The target is a DUF6883 domain-containing protein from Cytophagales, possibly one domain of it: MPGRENAIVEDSKIAGYLLNLQHPDGRSKAGFFLRAGFGLGQAEEFRELLLRQAMWHQVSKTEQTKFGTKYIIDGIVETPHHFSFNLRTVWMLGADSEQPKLVTAYPLTP

The starting binder is an antibody Fv: VH: EVKLLESGPGLVAPSESLSITCTISGFSLTSASISWIRQPPGKGLEWLGVIGGDGDTSFNSLFKSRLSITRDNSKSQVFLEMDSLQTDDTAMYYCAKLFFAFKSHYWGQGTSVTVSS VL: EIVMTQSPKFMSTSIGDRVNITCKATQNIGMFLTWYQQKPGQSPQALIFLSTKRHTGVPARFTGSGSGTDFTLTINNVKSEDLADYFCLQDLDKLFTFGSGTKLEIK

Backbone model:
Amino acid sequence: MPGRENAIVEDSKIAGYLLNLQHPDGRSKAGFFLRAGFGLGQAEEFRELLLRQAMWHQVSKTEQTKFGTKYIIDGIVETPHHFSFNLRTVWMLGADSEQPKLVTAYPLTP
Amino acid sequence: EVKLLESGPGLVAPSESLSITCTISGFSLTSASISWIRQPPGKGLEWLGVIGGDGDTSFNSLFKSRLSITRDNSKSQVFLEMDSLQTDDTAMYYCAKLFFAFKSHYWGQGTSVTVSS
Amino acid sequence: EIVMTQSPKFMSTSIGDRVNITCKATQNIGMFLTWYQQKPGQSPQALIFLSTKRHTGVPARFTGSGSGTDFTLTINNVKSEDLADYFCLQDLDKLFTFGSGTKLEIK
């Protein structure tokens, strides 16, 4: 993924969405990540785990959009509870940007 | 509780091969990455390579041509093989579960390998 | 490859002093930096995870700070038991890399 070393996970994606049990579209994801050991008290750990996905794994799929390029990166994550799962992260690199931004993340079933 | 224990030959002749076994307990090899690290006497730590929970391996480029990492999940064992040893391969060899977040990294006690005629 | 530059290589200090050990990464590693202590004759023991988080049982006089490329381990009120080698590890990249180490001696 171009610019992977500059990738960002915005605070609103962490506390406001992926770890927000009250978010209309994200609460099922938040429920999963909580059971995996990532609550709001681990928000910094969760951000760095998501950034590591961009560093450790190859792009699984690329999609062109009118706002830029969407990159899908899949990879195995070890959790604080000593189990692992396959995590999909979706990143957007805007046409005029060198910083991919996290769009979403969710577990893949085996 | 998580434990790792290395077992190796102690003494190896120059140009011979090294084989070290890491026996683990307290977790499944399919759910963790296991790294191999060595430390030459009086020197720093050198990361050698890793085997992931899916069985995929990655190696330090300086050692890649001489290394193999394999495992037996049913025996909870990880194996390090190194070819063409020389005297500067003398070191303490460790297996480790290097994990992020608030869980401890777990190291074995190490096994000493001396490469000498 | 992410290279970790650790300094100083050697430090001699007195009981009660404050010590700073630094690691610098060649690229942004976020907070994926672990500090290790290795006492003579022992395997490395983790002190600090994720740049700033103390492992259970680690005294509060050990603190970690920094993010991105510049990281510091601080030992406040150094004690005789702190005689050890100290190493940083970046664990963001699969090709894990250690700092070269800092030998801390107590006068």
């Amino acid at each position: 993924m171009p610019g992977r070393e500059n990738a960002i996970v915005e605070d609103s994606k962490i506390a406001g969405y992926l770890l927000n049990l009250q978010h209309p579209d994200g609460r099922s994801k938040a429920g999963f990540f909580l059971r995996a050991g990532f609550g709001l008290g681990q928000a910094e750990e969760f951000r760095e785990l998501l950034l590591r996905q961009a560093m450790w794994h190859q792009v699984s799929k690329t999609e062109q959009t009118k706002f830029g390029t969407k990159y899908i990166i899949d990879g195995i994550v070890e959790t604080p509870h000593h189990f692992s799962f396959n995590l999909r992260t979706v990143w957007m690199l805007g046409a005029d940007s060198e910083q991919p931004k996290l769009v979403t993340a969710y577990p893949l079933t085996p | 509780e998580v434990k790792l224990l290395e077992s190796g030959p102690g003494l190896v002749a120059p140009s011979e091969s090294l084989s070290i076994t890491c026996t683990i307990s307290g977790f499944s090899l399919t759910s963790a990455s296991i790294s191999w690290i060595r430390q030459p006497p009086g020197k720093g730590l050198e990361w050698l390579g890793v085997i992931g929970g899916d069985g995929d391996t990655s190696f330090n480029s300086l050692f890649k041509s001489r290394l193999s990492i394999t495992r037996d999940n049913s025996k909870s064992q990880v194996f390090l093989e190194m070819d063409s040893l020389q005297t500067d391969d003398t070191a303490m060899y460790y297996c480790a579960k290097l994990f992020f977040a608030f869980k401890s990294h777990y190291w074995g006690q190490g096994t000493s390998v001396t490469v000498s005629s | 490859e992410i290279v970790m530059t650790q300094s100083p290589k050697f430090m001699s200090t007195s009981i009660g002093d404050r010590v700073n050990i630094t690691c610098k990464a060649t690229q942004n590693i976020g907070m994926f930096l672990t500090w290790y202590q290795q006492k003579p004759g022992q395997s490395p023991q983790a002190l600090i995870f994720l740049s700033t988080k103390r492992h259970t049982g680690v005294p509060a006089r050990f603190t970690g700070s920094g993010s991105g490329t510049d990281f510091t381990l601080t030992i406040n009120n150094v004690k005789s038991e702190d005689l050890a080698d100290y190493f940083c590890l970046q664990d963001l990249d699969k090709l894990f890399t250690f700092g070269s180490g800092t030998k801390l001696e107590i006068k």

The site spans a helical stretch of the target, from Glu44 to Trp56, and a strand-and-loop region from Ile76 to Ser84. Antibody residues are marked heavy or light and numbered sequentially along each chain. All structures are predictions, and effects on binding are inferred from their interface scores, not measured. Each variant is built on the reference, the best design so far.

What happens with light p.Met31Lys and p.Asp93Thr?

The variant is superior by the score and becomes the reference. In CDR-L1, Met31 has no steady contact, whereas Lys31 forms a salt bridge with target Glu44. In CDR-L3, position 93 only grazes target Trp56 before, and Met55 and Trp56 after. A positive charge beside an acidic helix is the likelier explanation, though the replacements are not tested separately.

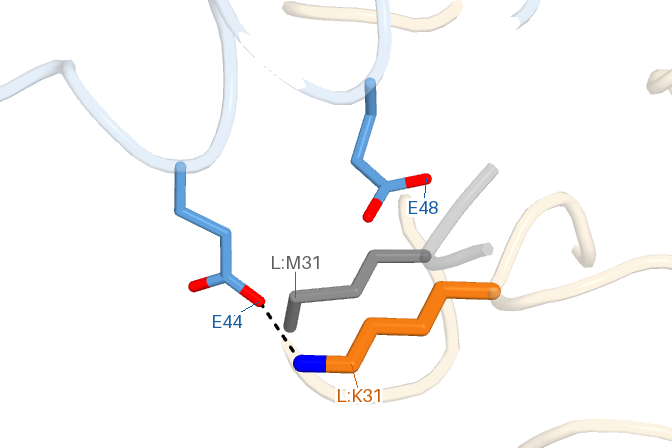
Light p.Met31Lys near target Glu44 and Glu48, with the old side chain gray, the new one orange and target residues blue. The close-ups each come from a single predicted structure, whose polar contacts are dashed; the text goes by what most predictions agree on, which may be fewer bonds.

How does heavy p.Phe99Trp fare alongside light p.Lys31Asn and p.Lys53Tyr?

It is inferior by the score, with no reliable placement on the target. In the reference, heavy Phe99 in CDR-H3 rests against target Glu78, Thr79 and Pro80, while both lysines pair with Glu44 and Lys53 also with Glu45. Losing two complementary charges may hurt, as may the bulkier ring.

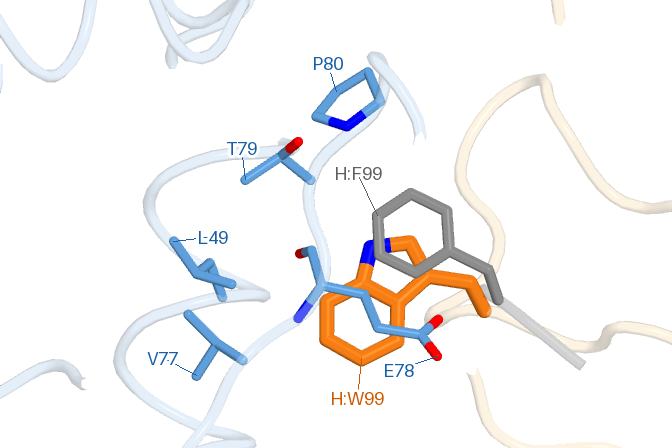
Heavy p.Phe99Trp with target Glu78, Thr79 and Pro80.

What about heavy p.Ser31Tyr with light p.Lys94Trp?

The score rates this far inferior, and the binding mode is uncertain. Heavy Ser31 in CDR-H1 hydrogen-bonds to target Ser84, and light Lys94 in CDR-L3 lies against Trp56. One or both sites may lack room for a large aromatic.

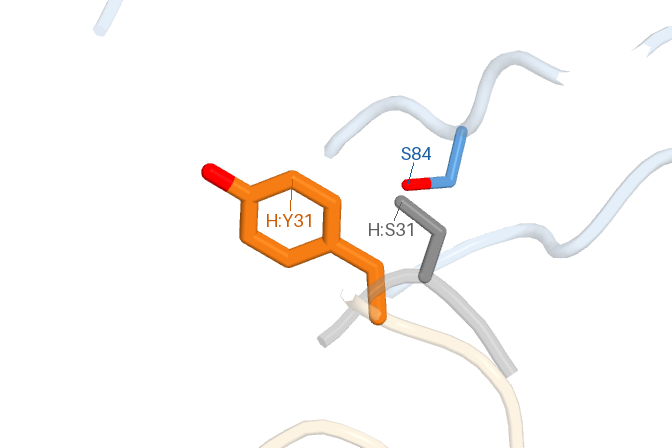
Heavy p.Ser31Tyr beside target Ser84.

And heavy p.Tyr106Asn with light p.Thr93Tyr?

This variant is far inferior by the score and cannot be placed confidently. Heavy Tyr106 in CDR-H3 leans on target His82, and light Thr93 brushes Met55 and Trp56. The pair removes a ring from an existing contact and adds one at a marginal contact; either could be responsible.

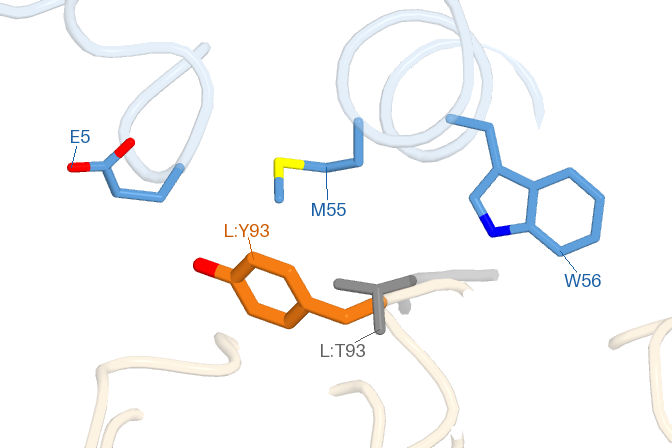
Light p.Thr93Tyr with target Glu5, Met55 and Trp56.

What comes of heavy p.Phe102Tyr and light p.Asp91Asn?

By the score they are inferior, and no dependable complex emerges. Heavy Phe102 in CDR-H3 nestles among target Phe38, Gln42, Glu45 and Pro80, where an added hydroxyl might fit poorly. Light Asp91 in CDR-L3 only skims Arg52 and Trp56, but asparagine gives up a negative charge near that arginine.

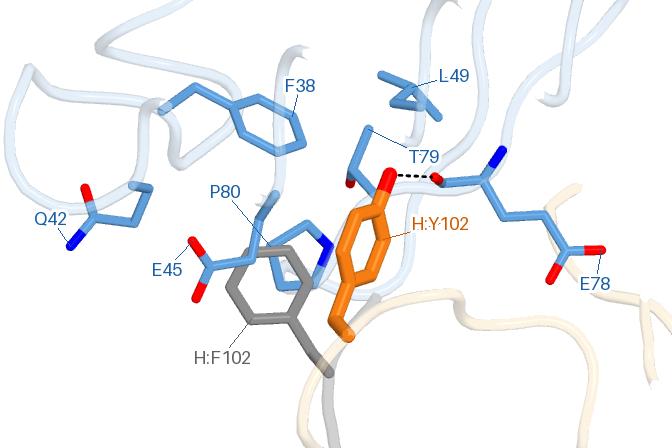
Heavy p.Phe102Tyr among target Phe38, Gln42, Glu45 and Pro80.

How do heavy p.Phe100Asp and light p.Asp91Gly compare?

The result is inferior by the score, again without a trustworthy pose. Heavy Phe100 in CDR-H3 presses against target Arg52 and Trp56. Aspartate could pair with arginine but cannot supply the ring's broad surface, and glycine may loosen CDR-L3.

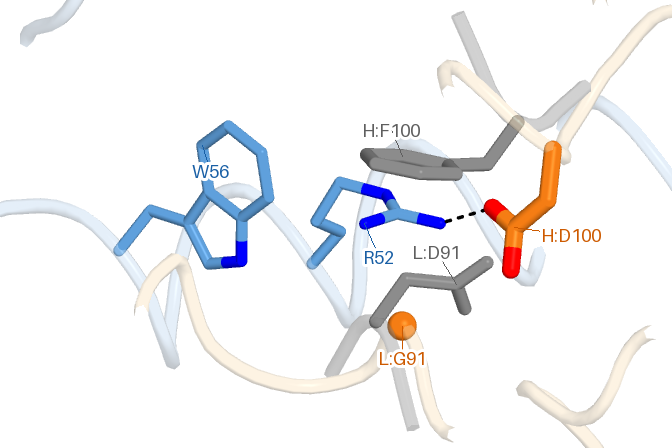
Heavy p.Phe100Asp and light p.Asp91Gly near target Arg52 and Trp56.

What do heavy p.Ser31Asp and p.Gly53Pro do?

They make a variant superior by the score, and both are carried forward. Where Ser31 hydrogen-bonds to target Ser84, Asp31 bonds to both its side chain and backbone and touches Phe83. In CDR-H2, Pro53 meets target Ile76 and Glu78, where glycine has no stable contact. Heavy Thr30 and Lys97 also gain hydrogen bonds, to Ser84 and His82 respectively. Better bonding and a stiffer, fuller loop plausibly both contribute.

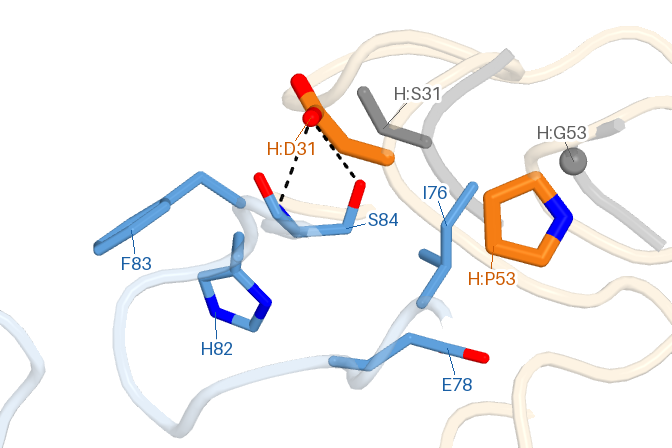
Heavy p.Ser31Asp and p.Gly53Pro with target Ile76, Glu78, Phe83 and Ser84.

What follows from heavy p.Asp31Ser with p.Phe99Asp?

The score finds it inferior. Ser31 still touches target Phe83 but lacks aspartate's bonds to Ser84. Phe99 lies against target Trp56 and Glu78, whereas Asp99 scarcely reaches Glu78, Thr79 and Pro80. Lost bonds, lost packing and repulsion from Glu78 are all possible causes.

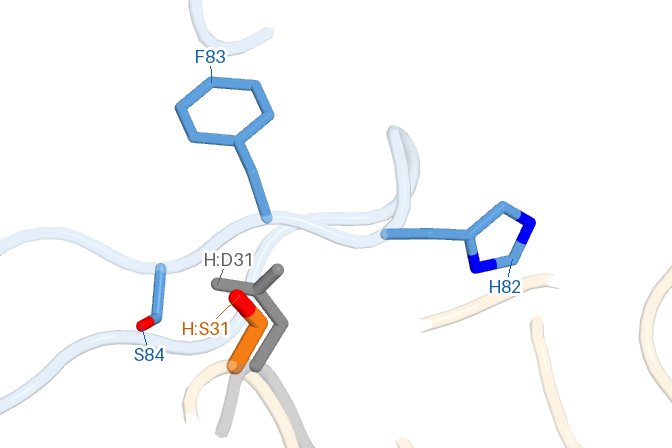
Heavy p.Asp31Ser near target His82, Phe83 and Ser84.

Where do heavy p.Tyr106Leu and light p.Leu92Arg leave the design?

It is about level by the score, so the reference stays. Heavy Leu106 retains only a trace of tyrosine's contact with target His82. In CDR-L3, Arg92 keeps leucine's contact with Met55 and backbone bond to Trp56, and also reaches Glu5, bonding to its backbone. A gain may offset a loss, or neither may matter much.

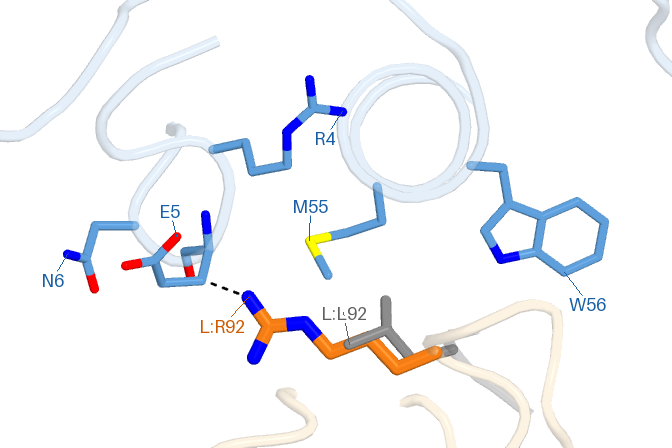
Light p.Leu92Arg with target Glu5, Met55 and Trp56.

What if heavy p.Phe27Val joins light p.Leu50Phe and p.Leu92Arg?

This combination is superior by the score, and all three enter the reference. Heavy Val27 in CDR-H1 sits against target His82, which phenylalanine only grazes, although heavy Val2, Lys97 and Tyr106 lose their contacts there. In CDR-L2, Phe50 adds Glu44 to leucine's contacts with Glu45 and Glu48, perhaps because a flat ring covers more of their aliphatic stems. Light Arg92 simply preserves leucine's contacts, while light Lys31 gains packing with Glu44 and light Asp91 a backbone bond to Trp56. No single replacement can be credited.

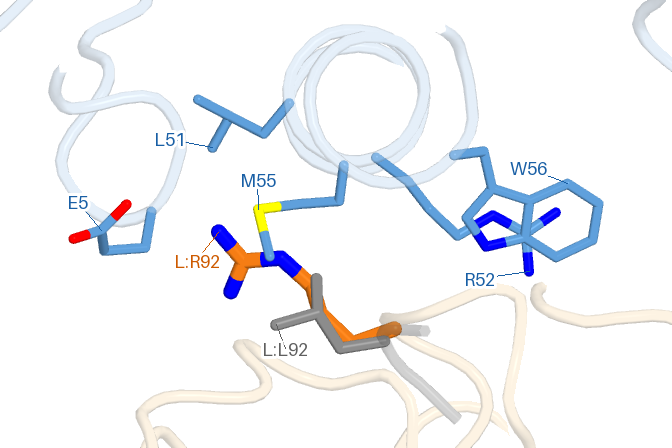
Light p.Leu92Arg with target Arg52, Met55 and Trp56.

How does heavy p.Ala101Asn with light p.Phe96Met turn out?

It proves inferior by the score. Heavy Ala101 in CDR-H3 fits against target Glu45, while the larger, polar asparagine only brushes Glu45 and Leu49. Light Met96 in CDR-L3 still meets Trp56, though perhaps less snugly than an aromatic ring.

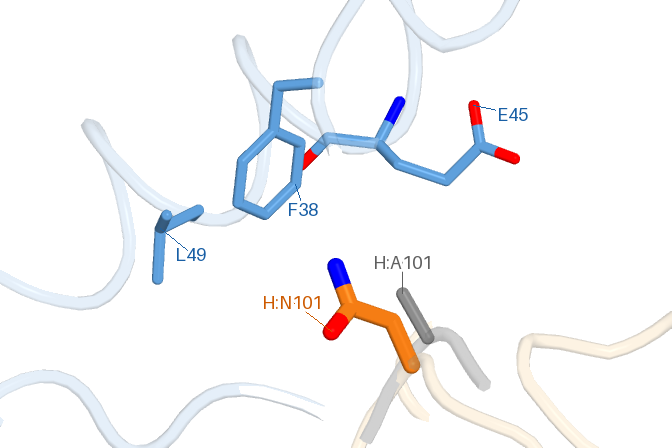
Heavy p.Ala101Asn near target Phe38, Glu45 and Leu49.

What is the effect of light p.Phe50Leu and p.Lys94Arg?

The variant is inferior by the score. Leu50 keeps target Glu45 and Glu48 but loses Glu44, and Arg94 contacts Trp56 just as lysine does. Light Lys31 loses packing with Glu44, and light Asp91 its backbone bond to Arg52. Heavy-chain gains at His82 and Glu78 apparently do not compensate.

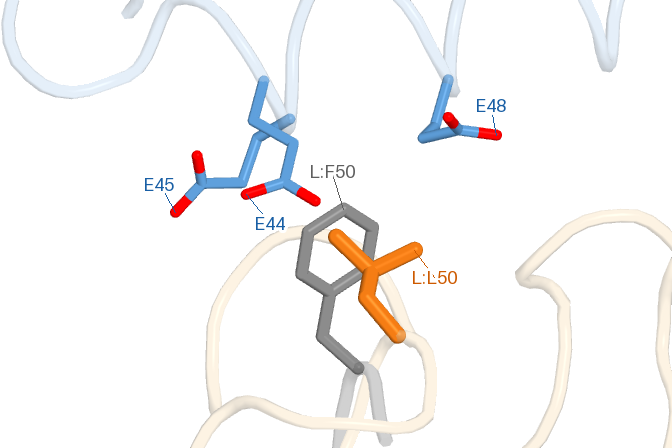
Light p.Phe50Leu beside target Glu44, Glu45 and Glu48.

And heavy p.Ala101Asn together with light p.Lys94Arg?

Here too the score is inferior. Heavy Asn101 trades alanine's fit against target Glu45 for glancing contacts with Glu45, Leu49 and Arg52. Light Arg94 stays on Trp56, and heavy Lys97 gains a salt bridge to Glu78, but light Asp91 loses its backbone bond to Arg52. Both variants carrying Arg94 lose that bond, hinting that it disturbs CDR-L3.

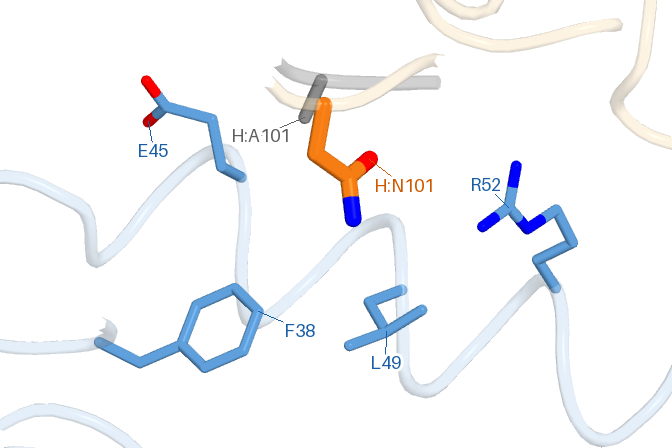
Heavy p.Ala101Asn with target Glu45, Leu49 and Arg52.

What about light p.Thr93Val and p.Lys94Met?

By the score this pair is inferior. Their own contacts do not explain it: position 93 still grazes target Met55 and Trp56, and 94 still rests on Trp56. However, light Asp91 loses its backbone bond to Trp56 and light Arg92 its contact with Met55, suggesting that the loop shifts.

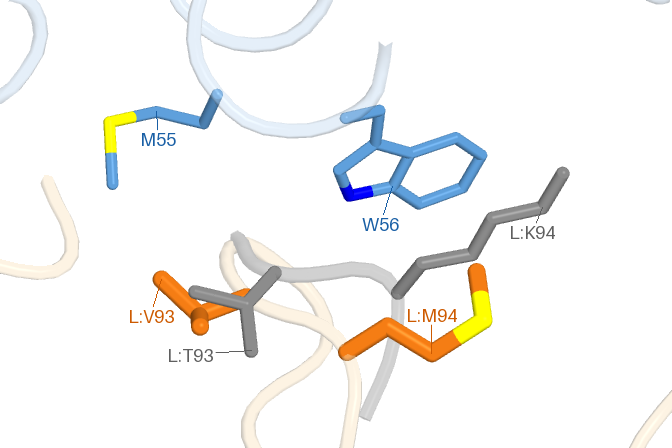
Light p.Thr93Val and p.Lys94Met near target Met55 and Trp56.

How do light p.Phe50His and p.Asp91Trp fare?

They are far inferior by the score. His50 hydrogen-bonds to target Glu48 but gives up Glu44 and Glu45. Trp91 lies against Glu48 and Arg52 and keeps the backbone bond to Trp56, yet loses aspartate's salt bridge and backbone bond to Arg52. Light Lys31 also loses its bridge to Glu44, so the new contacts probably cannot repay two lost charge pairs.

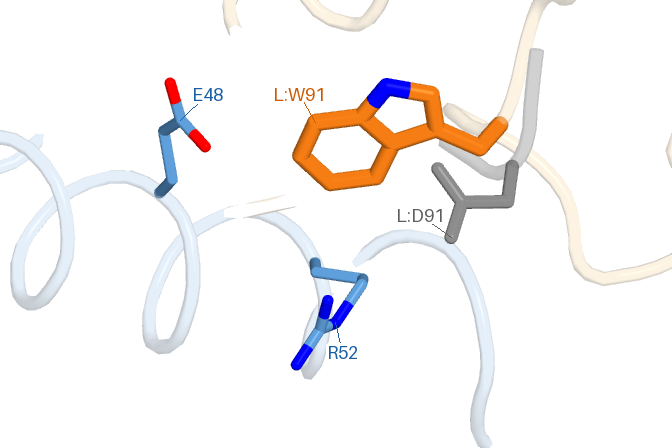
Light p.Asp91Trp with target Glu48 and Arg52.

Which design is best overall?

It carries heavy p.Phe27Val, p.Ser31Asp and p.Gly53Pro with light p.Met31Lys, p.Leu50Phe, p.Leu92Arg and p.Asp93Thr. It is far superior to the start by the score, with a confidently predicted interface: VH: EVKLLESGPGLVAPSESLSITCTISGVSLTDASISWIRQPPGKGLEWLGVIGPDGDTSFNSLFKSRLSITRDNSKSQVFLEMDSLQTDDTAMYYCAKLFFAFKSHYWGQGTSVTVSS VL: EIVMTQSPKFMSTSIGDRVNITCKATQNIGKFLTWYQQKPGQSPQALIFFSTKRHTGVPARFTGSGSGTDFTLTINNVKSEDLADYFCLQDRTKLFTFGSGTKLEIK

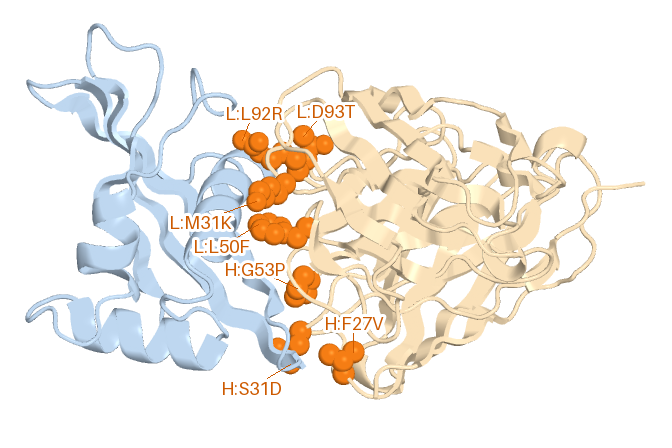
The whole final complex, with the target pale blue, the binder pale orange and side chains that differ from the start as orange spheres.

What does this target want from a binder?

Along the helix, the predictions favor complementary charges: light Lys31 and Lys53 for target Glu44 and Glu45, and light Asp91 for Arg52. They favor phenylalanine at light 50 over the glutamates, at light 96 against Trp56, and at heavy 99, 100 and 102 across Leu49, Arg52, Glu78 to Pro80 and Phe38. Light Arg92 and Lys94 complete the contact with Met55 and Trp56. Along the strands, they favor compact side chains: heavy Asp31 bonding to Ser84, Pro53 against Ile76 and Glu78, and Val27 against His82.

The predictions discourage removing those charges, making the CDR-H3 phenylalanines or heavy Ala101 more polar, replacing light Lys94, and putting large aromatics at heavy 31 or light 91 and 93. Since every variant combines replacements, these preferences remain inferences about individual positions.